The target is a DUF2188 domain-containing protein from Luteimonas.

Target sequence: MTQGTTHIEVWPDGEGGWTVTRDRIVDGCFNEMMAANDYASACARRAQRAGLVVTLRTLRWEPSPSAAA

Starting nanobody, numbered sequentially along the chain: QVQLVESGGGSVQAGGSLRLSCAASGNTSSIEIVGWFRQAPGKEREGVAALSILLEITYYADSVKGRFTVSLDNAKNTVYLQMNSLKPEDTALYYCAALLESYSDGTVSLRDADYWGQGTQVTVSA

All structures and effects on binding described here are model predictions, and none has been measured.

The first mutant, L54Y/S104G, ranks about level with the starting design and is not kept. In the binder's CDR2, Tyr54 rests against target Arg24 as the leucine does, so the larger ring finds no new partner. Position 104 in CDR3 only grazes the target, whether it is serine or glycine. Elsewhere, binder Arg111 gains contact with target Glu62, while target Arg24 loses its salt bridge to binder Glu32 and its contact with binder Tyr103.

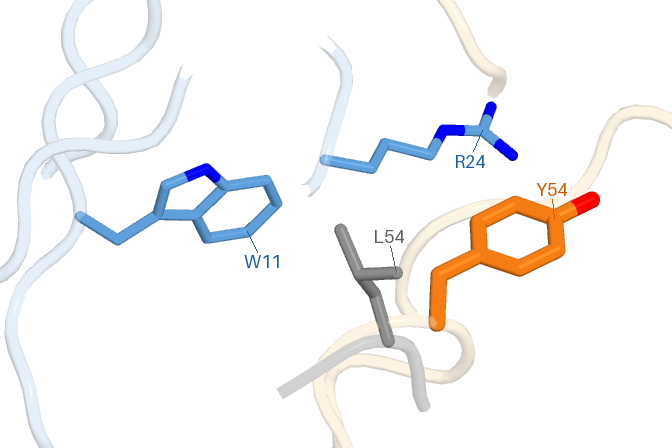
L54Y beside target Trp11 and Arg24, with the old side chain in gray, the new one in orange and target residues in blue. Dashes in these pictures mark polar contacts in a single prediction; the discussion ignores those that don't recur across predictions.

E32D/L54I also leaves the ranking essentially unchanged. Although shorter than glutamate, Asp32 in CDR1 preserves the salt bridges to target Arg24 and Arg57 and the contact with target Trp11, and it remains near the like charge of target Glu9. The branched Ile54 reaches Trp11 as well as Arg24, with no evident benefit. The starting design is retained.

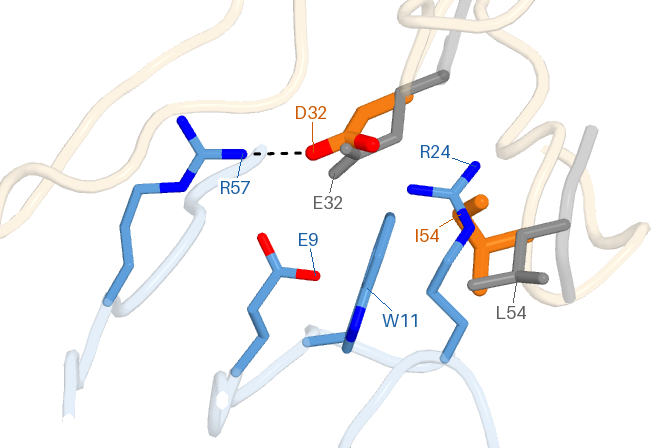
E32D/L54I with target Glu9, Trp11, Arg24 and Arg57.

Y59F/S102N ranks lower and is discarded. Binder Tyr59 in CDR2 lies against target Pro12, Gly14 and Trp61 and hydrogen-bonds to the Pro12 backbone. Phenylalanine keeps the ring contacts but has no hydroxyl to make that bond. In CDR3, Asn102 replaces the serine's packing against target Arg57 with a backbone hydrogen bond. The missing hydroxyl is a plausible cause of the decline, although the two mutations are not separated here.

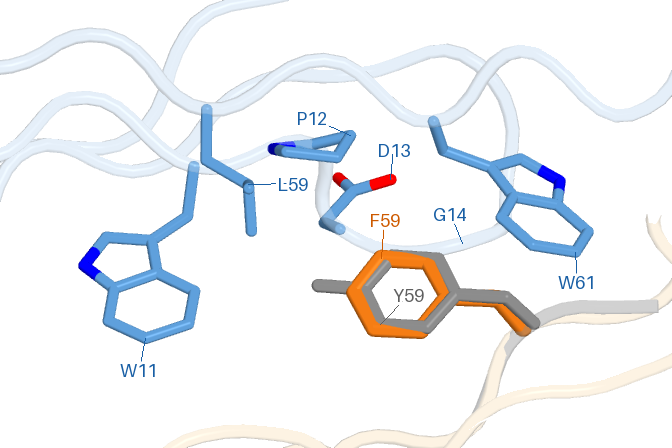
Y59F among target Trp11, Pro12, Asp13, Gly14, Leu59 and Trp61.

The mutant E32D/Y103L likewise ranks lower than the starting design. Binder Asp32 again keeps its salt bridges. In CDR3, Tyr103 contacts target His7 and Arg24, whereas leucine reaches only His7. Because E32D is tolerated alongside L54I, Y103L is the likelier cause. The Arg24 contact also disappears in mutants that hold their rank, so the cost may lie in removing an aromatic ring from beside His7.

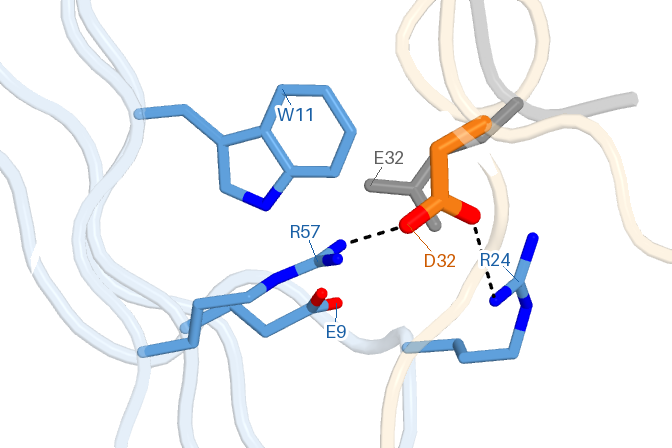
E32D with target Glu9, Trp11, Arg24 and Arg57.

With T58S/R111E, the design ranks lower, and neither mutation is kept. Binder Arg111 in CDR3 hydrogen-bonds to the backbone of target Glu62, Pro63 and Ser64, while Glu111 makes no lasting contact. Glutamate cannot donate such bonds from its side chain and may be repelled by Glu62. The binder's framework residue Glu44 also loses contact with target Pro65. Binder position 58 only brushes target Gly14 in either form, which points to the charge reversal as the more probable cause.

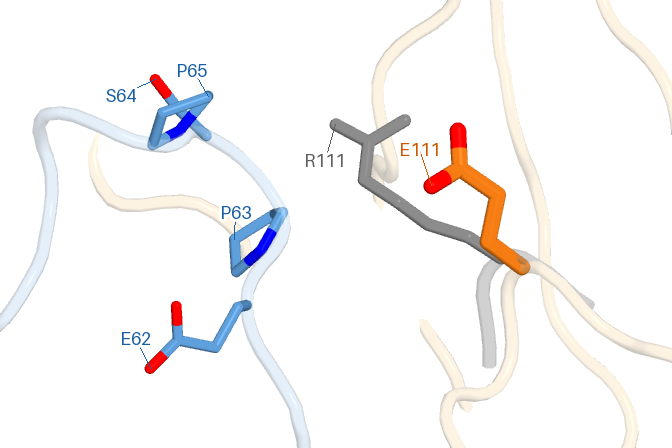
R111E beside target Glu62, Pro63, Ser64 and Pro65.

T107S/S109G ranks far lower and is dropped. In the starting design, binder Thr107 lies against target Arg60, and binder Ser109 lightly touches the same residue. They flank binder Val108, whose backbone pairs with the target strand at Thr58 and Arg60. The mutant cannot be placed reliably on the target, so its contacts are unknown. Removing a β-branched residue while adding a flexible glycine may make this part of CDR3 less able to hold a strand conformation.

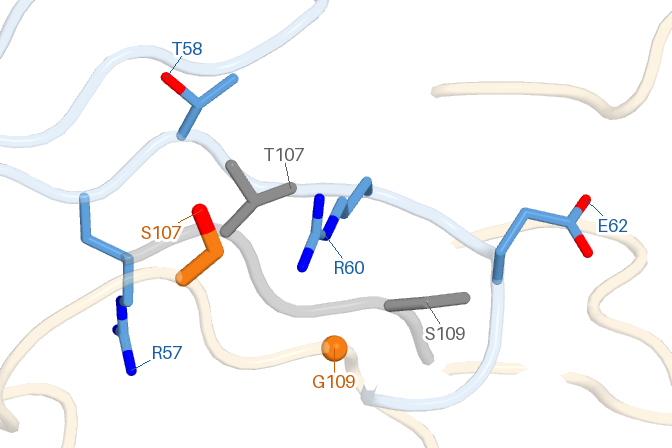
T107S/S109G with target Arg57, Thr58, Arg60 and Glu62.

E101D/S102Y ranks about the same as the starting design, which stays in place. Binder Glu101 in CDR3 simply rests against target Arg24, whereas Asp101 forms salt bridges with target Arg24 and Arg57 and a hydrogen bond to target His7. Binder Tyr102 makes a backbone hydrogen bond to Arg57. These gains may be offset because Asp101 approaches the like charge of target Glu9 and binder Glu32 loses its bridge to Arg24.

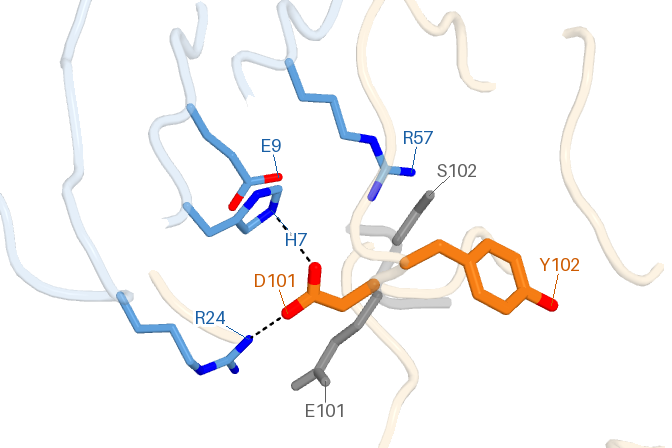
E101D/S102Y near target His7, Glu9, Arg24 and Arg57.

The mutant L54D/L99G ranks far lower and is rejected. The original Leu54 of the binder lies against target Arg24, and Leu99 in CDR3 only skims target Arg57 and Leu59. An aspartate might seem a natural partner for Arg24, but no dependable complex is predicted. Losing the hydrophobic side chains could disturb the interface or the support for CDR3, and the contacts do not show which mutation matters more.

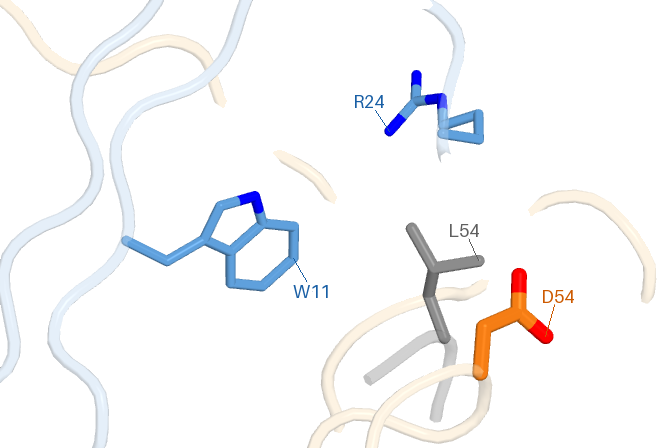
L54D, overlaid on the earlier design's pose, with target Trp11 and Arg24.

S102T/D105T makes no appreciable difference to the rank and is not adopted. Binder Thr102 hydrogen-bonds to target Arg57, which the serine only lies against. Binder Thr105 keeps the aspartate's hydrogen bond to the backbone of target Leu56, while its packing shifts from target Thr55 to Leu56. Binder Leu110 loses contact with target Trp61. A negative charge at position 105 thus appears dispensable.

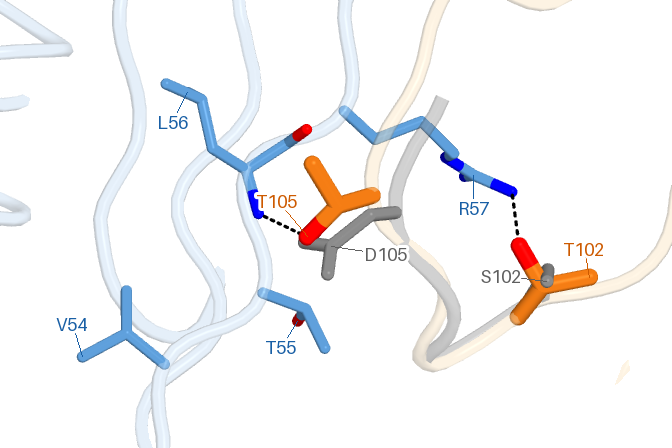
S102T/D105T along target Val54, Thr55, Leu56 and Arg57.

I57R/V108H ranks far lower than the starting design. Before mutation, binder Ile57 in CDR2 contacts target Asp13, and binder Val108 sits against target Leu59 in the middle of the backbone pairing. The mutant's position on the target is uncertain, so there is no evidence that the new arginine pairs with Asp13. A bulkier, more polar histidine may fit poorly against Leu59, though either mutation could be responsible.

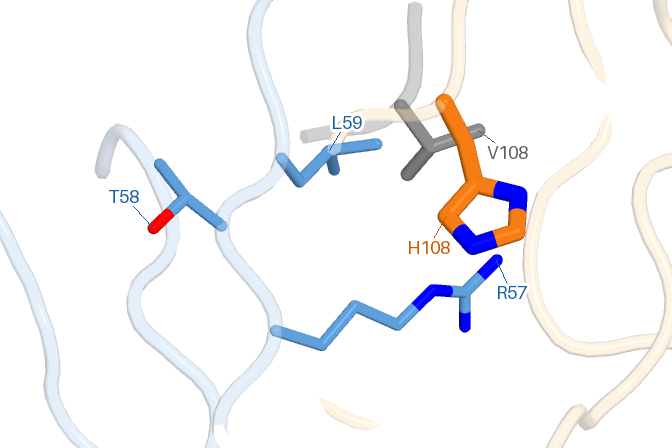
V108H, overlaid on the earlier design's pose, with target Arg57, Thr58 and Leu59.

S102N/S104N ranks on a par with the starting design, still the best design so far. Binder Asn102 again makes a backbone hydrogen bond to target Arg57, and binder Asn104 stays at the fringe of the interface, like the serine it replaces. The tolerance of S102N here strengthens the inference that Y59F accounts for the decline of Y59F/S102N.

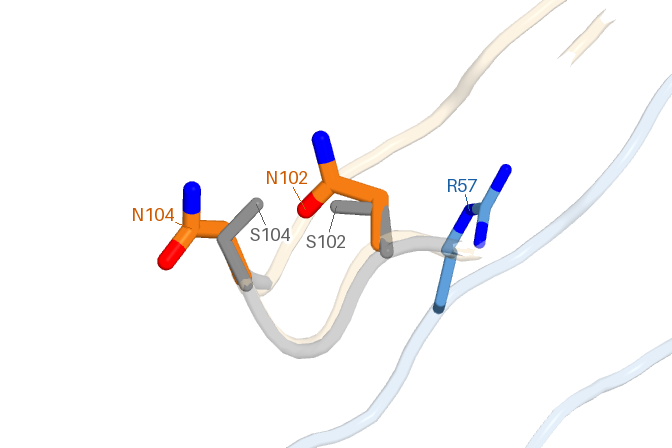
S102N/S104N beside target Arg57.

D105S/T107V ranks higher and becomes the best design so far, so both mutations are carried forward. Binder Ser105 keeps the hydrogen bond to the backbone of target Leu56 but gives up the aspartate's contact with target Thr55. Binder Val107 lies against target Arg60, as threonine does. The contacts alone do not explain the gain. Valine favors strand conformations and may better suit the aliphatic part of Arg60, and a small neutral residue may be easier to accommodate at position 105, but neither effect is isolated.

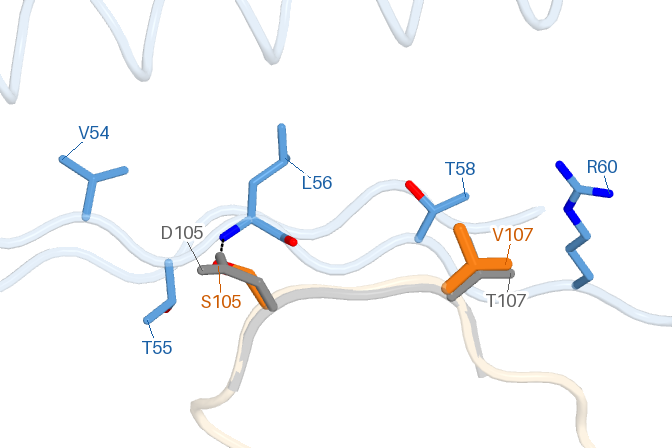
D105S/T107V along target Val54, Thr55, Leu56, Thr58 and Arg60.

Added to this design, L54E/Y59M ranks lower and is not kept. Binder Glu54 makes only glancing contact with target Arg24, giving up the leucine's packing without forming a salt bridge. Binder Met59 still meets target Pro12 and Trp61 but loses the contact with target Gly14 and the hydrogen bond to the Pro12 backbone. Both losses may contribute, and the latter echoes Y59F.

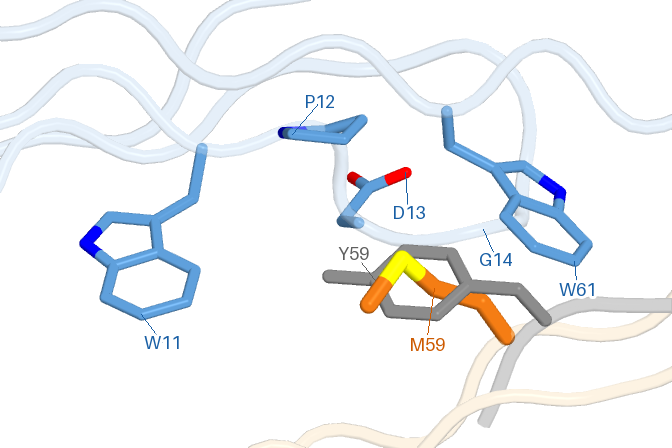
Y59M among target Trp11, Pro12, Asp13, Gly14 and Trp61.

L54F/Y103W also ranks lower than the best design so far and is set aside. Binder Phe54 keeps the leucine's contact with target Arg24, and binder Trp103 keeps the tyrosine's contact with target His7 while also reaching target Thr55. No lost contact accounts for the result. Since an aromatic residue at position 54 is tolerated in L54Y/S104G, the larger ring at position 103 is the more likely cause.

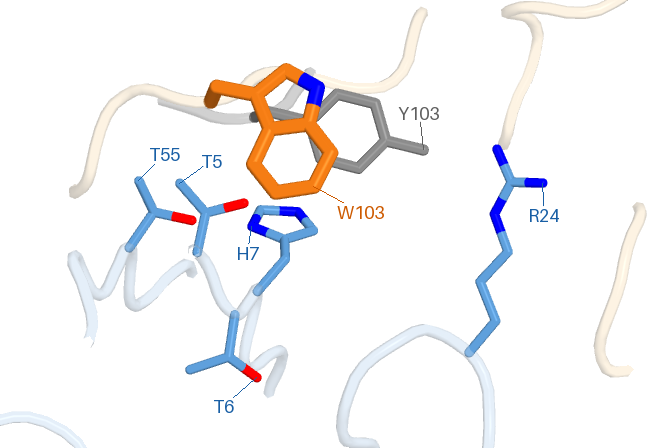
Y103W with target Thr5, Thr6, His7, Arg24 and Thr55.

The mutant I33T/E101R ranks higher and takes over as the best design so far. In the preceding design, Ile33 in CDR1 contacts target Trp11 and Leu59, and binder Glu101 forms a salt bridge with target Arg24. The smaller Thr33 only grazes Trp11, and Arg101 lies against Arg24 despite their like charges. These contacts do not explain the improvement. Arginines can stack on one another, and removing an acid may ease repulsion in the region of target Glu9 and binder Glu32, but this is conjecture and neither mutation can be credited alone.

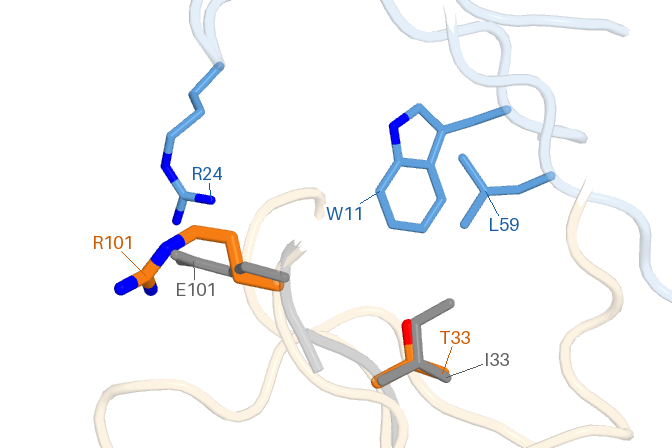
I33T/E101R with target Trp11, Arg24 and Leu59.

S104T/A113S ranks higher again, and both mutations are kept. Binder Thr104, like the serine, only skirts the target strand around Thr55 and Arg57, and position 113 in CDR3 has no persistent target contact in either form. Elsewhere, binder Thr33 settles against target Trp11, while binder Tyr103 loses a backbone hydrogen bond to Thr55. With little direct change at the mutated sites, the benefit may come from the conformation of CDR3.

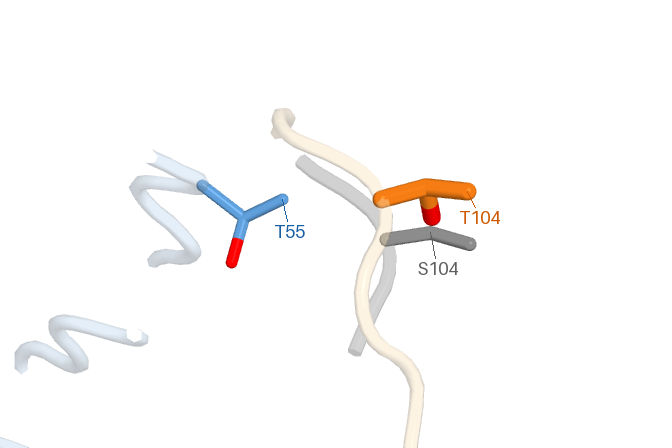
S104T beside target Thr55.

Y59S/S105L ranks far lower, leaving the best design so far unchanged. Serine at binder position 59 removes the ring that lies against target Pro12, Gly14 and Trp61, and it is probably too short to reach the Pro12 backbone. Leucine at binder position 105 puts a bulky nonpolar side chain where serine hydrogen-bonds to the backbone of target Leu56. No reliable arrangement of the complex emerges, so these explanations rest on the earlier contacts.

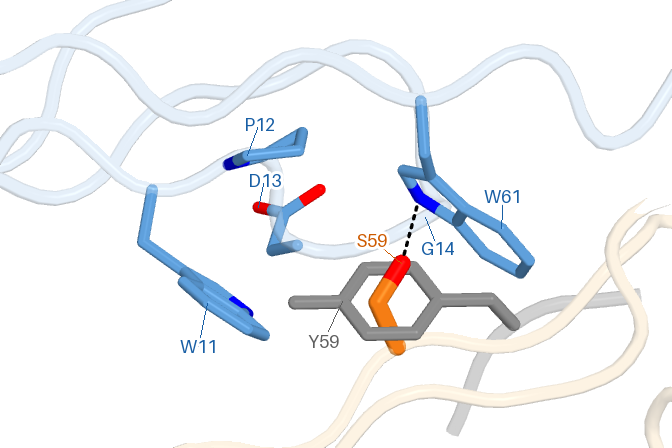
Y59S among target Trp11, Pro12, Asp13, Gly14 and Trp61.

The best design overall carries I33T/E101R/S104T/D105S/T107V/A113S. It ranks far higher than the starting nanobody, and its interface is predicted with confidence.

Final sequence: QVQLVESGGGSVQAGGSLRLSCAASGNTSSIETVGWFRQAPGKEREGVAALSILLEITYYADSVKGRFTVSLDNAKNTVYLQMNSLKPEDTALYYCAALLRSYTSGVVSLRDSDYWGQGTQVTVSA

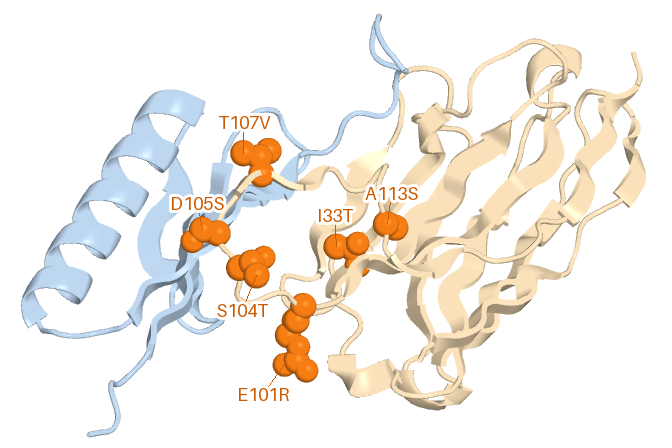
The whole final complex, with the target in pale blue, the binder in pale orange and the side chains that differ from the start as orange spheres.

The predictions favor a binder whose CDR3 pairs, backbone to backbone, with the target strand from Leu56 to Arg60, using binder Gly106, Val108 and Leu110. Along this stretch of the binder, they favor a small hydrogen-bonding residue at 105, a β-branched residue such as valine at 107 against target Arg60, and a compact hydrophobic residue at 108 against target Leu59. On either side, binder Tyr103 meets target His7, and binder Arg111 hydrogen-bonds to the target backbone at Glu62. In CDR2, Tyr59 supplies both a ring for target Pro12 and Trp61 and a hydroxyl for the Pro12 backbone. An acidic residue at binder position 32 pairs with target Arg57, and hydrophobic or aromatic residues at 54 suit target Arg24.

Binder positions 102 and 104 accept varied side chains, while Thr33 with Arg101, and Thr104 with Ser113, are supported only as pairs. The changes to avoid, all inferred from double mutants, are replacing binder Tyr59 or Tyr103, placing an acid at 54 or 111, introducing glycine at 99 or 109, and combining arginine at 57 with histidine at 108. Overall, the predictions favor preserving the strand pairing and the hydrogen bonds to the target backbone over adding salt bridges.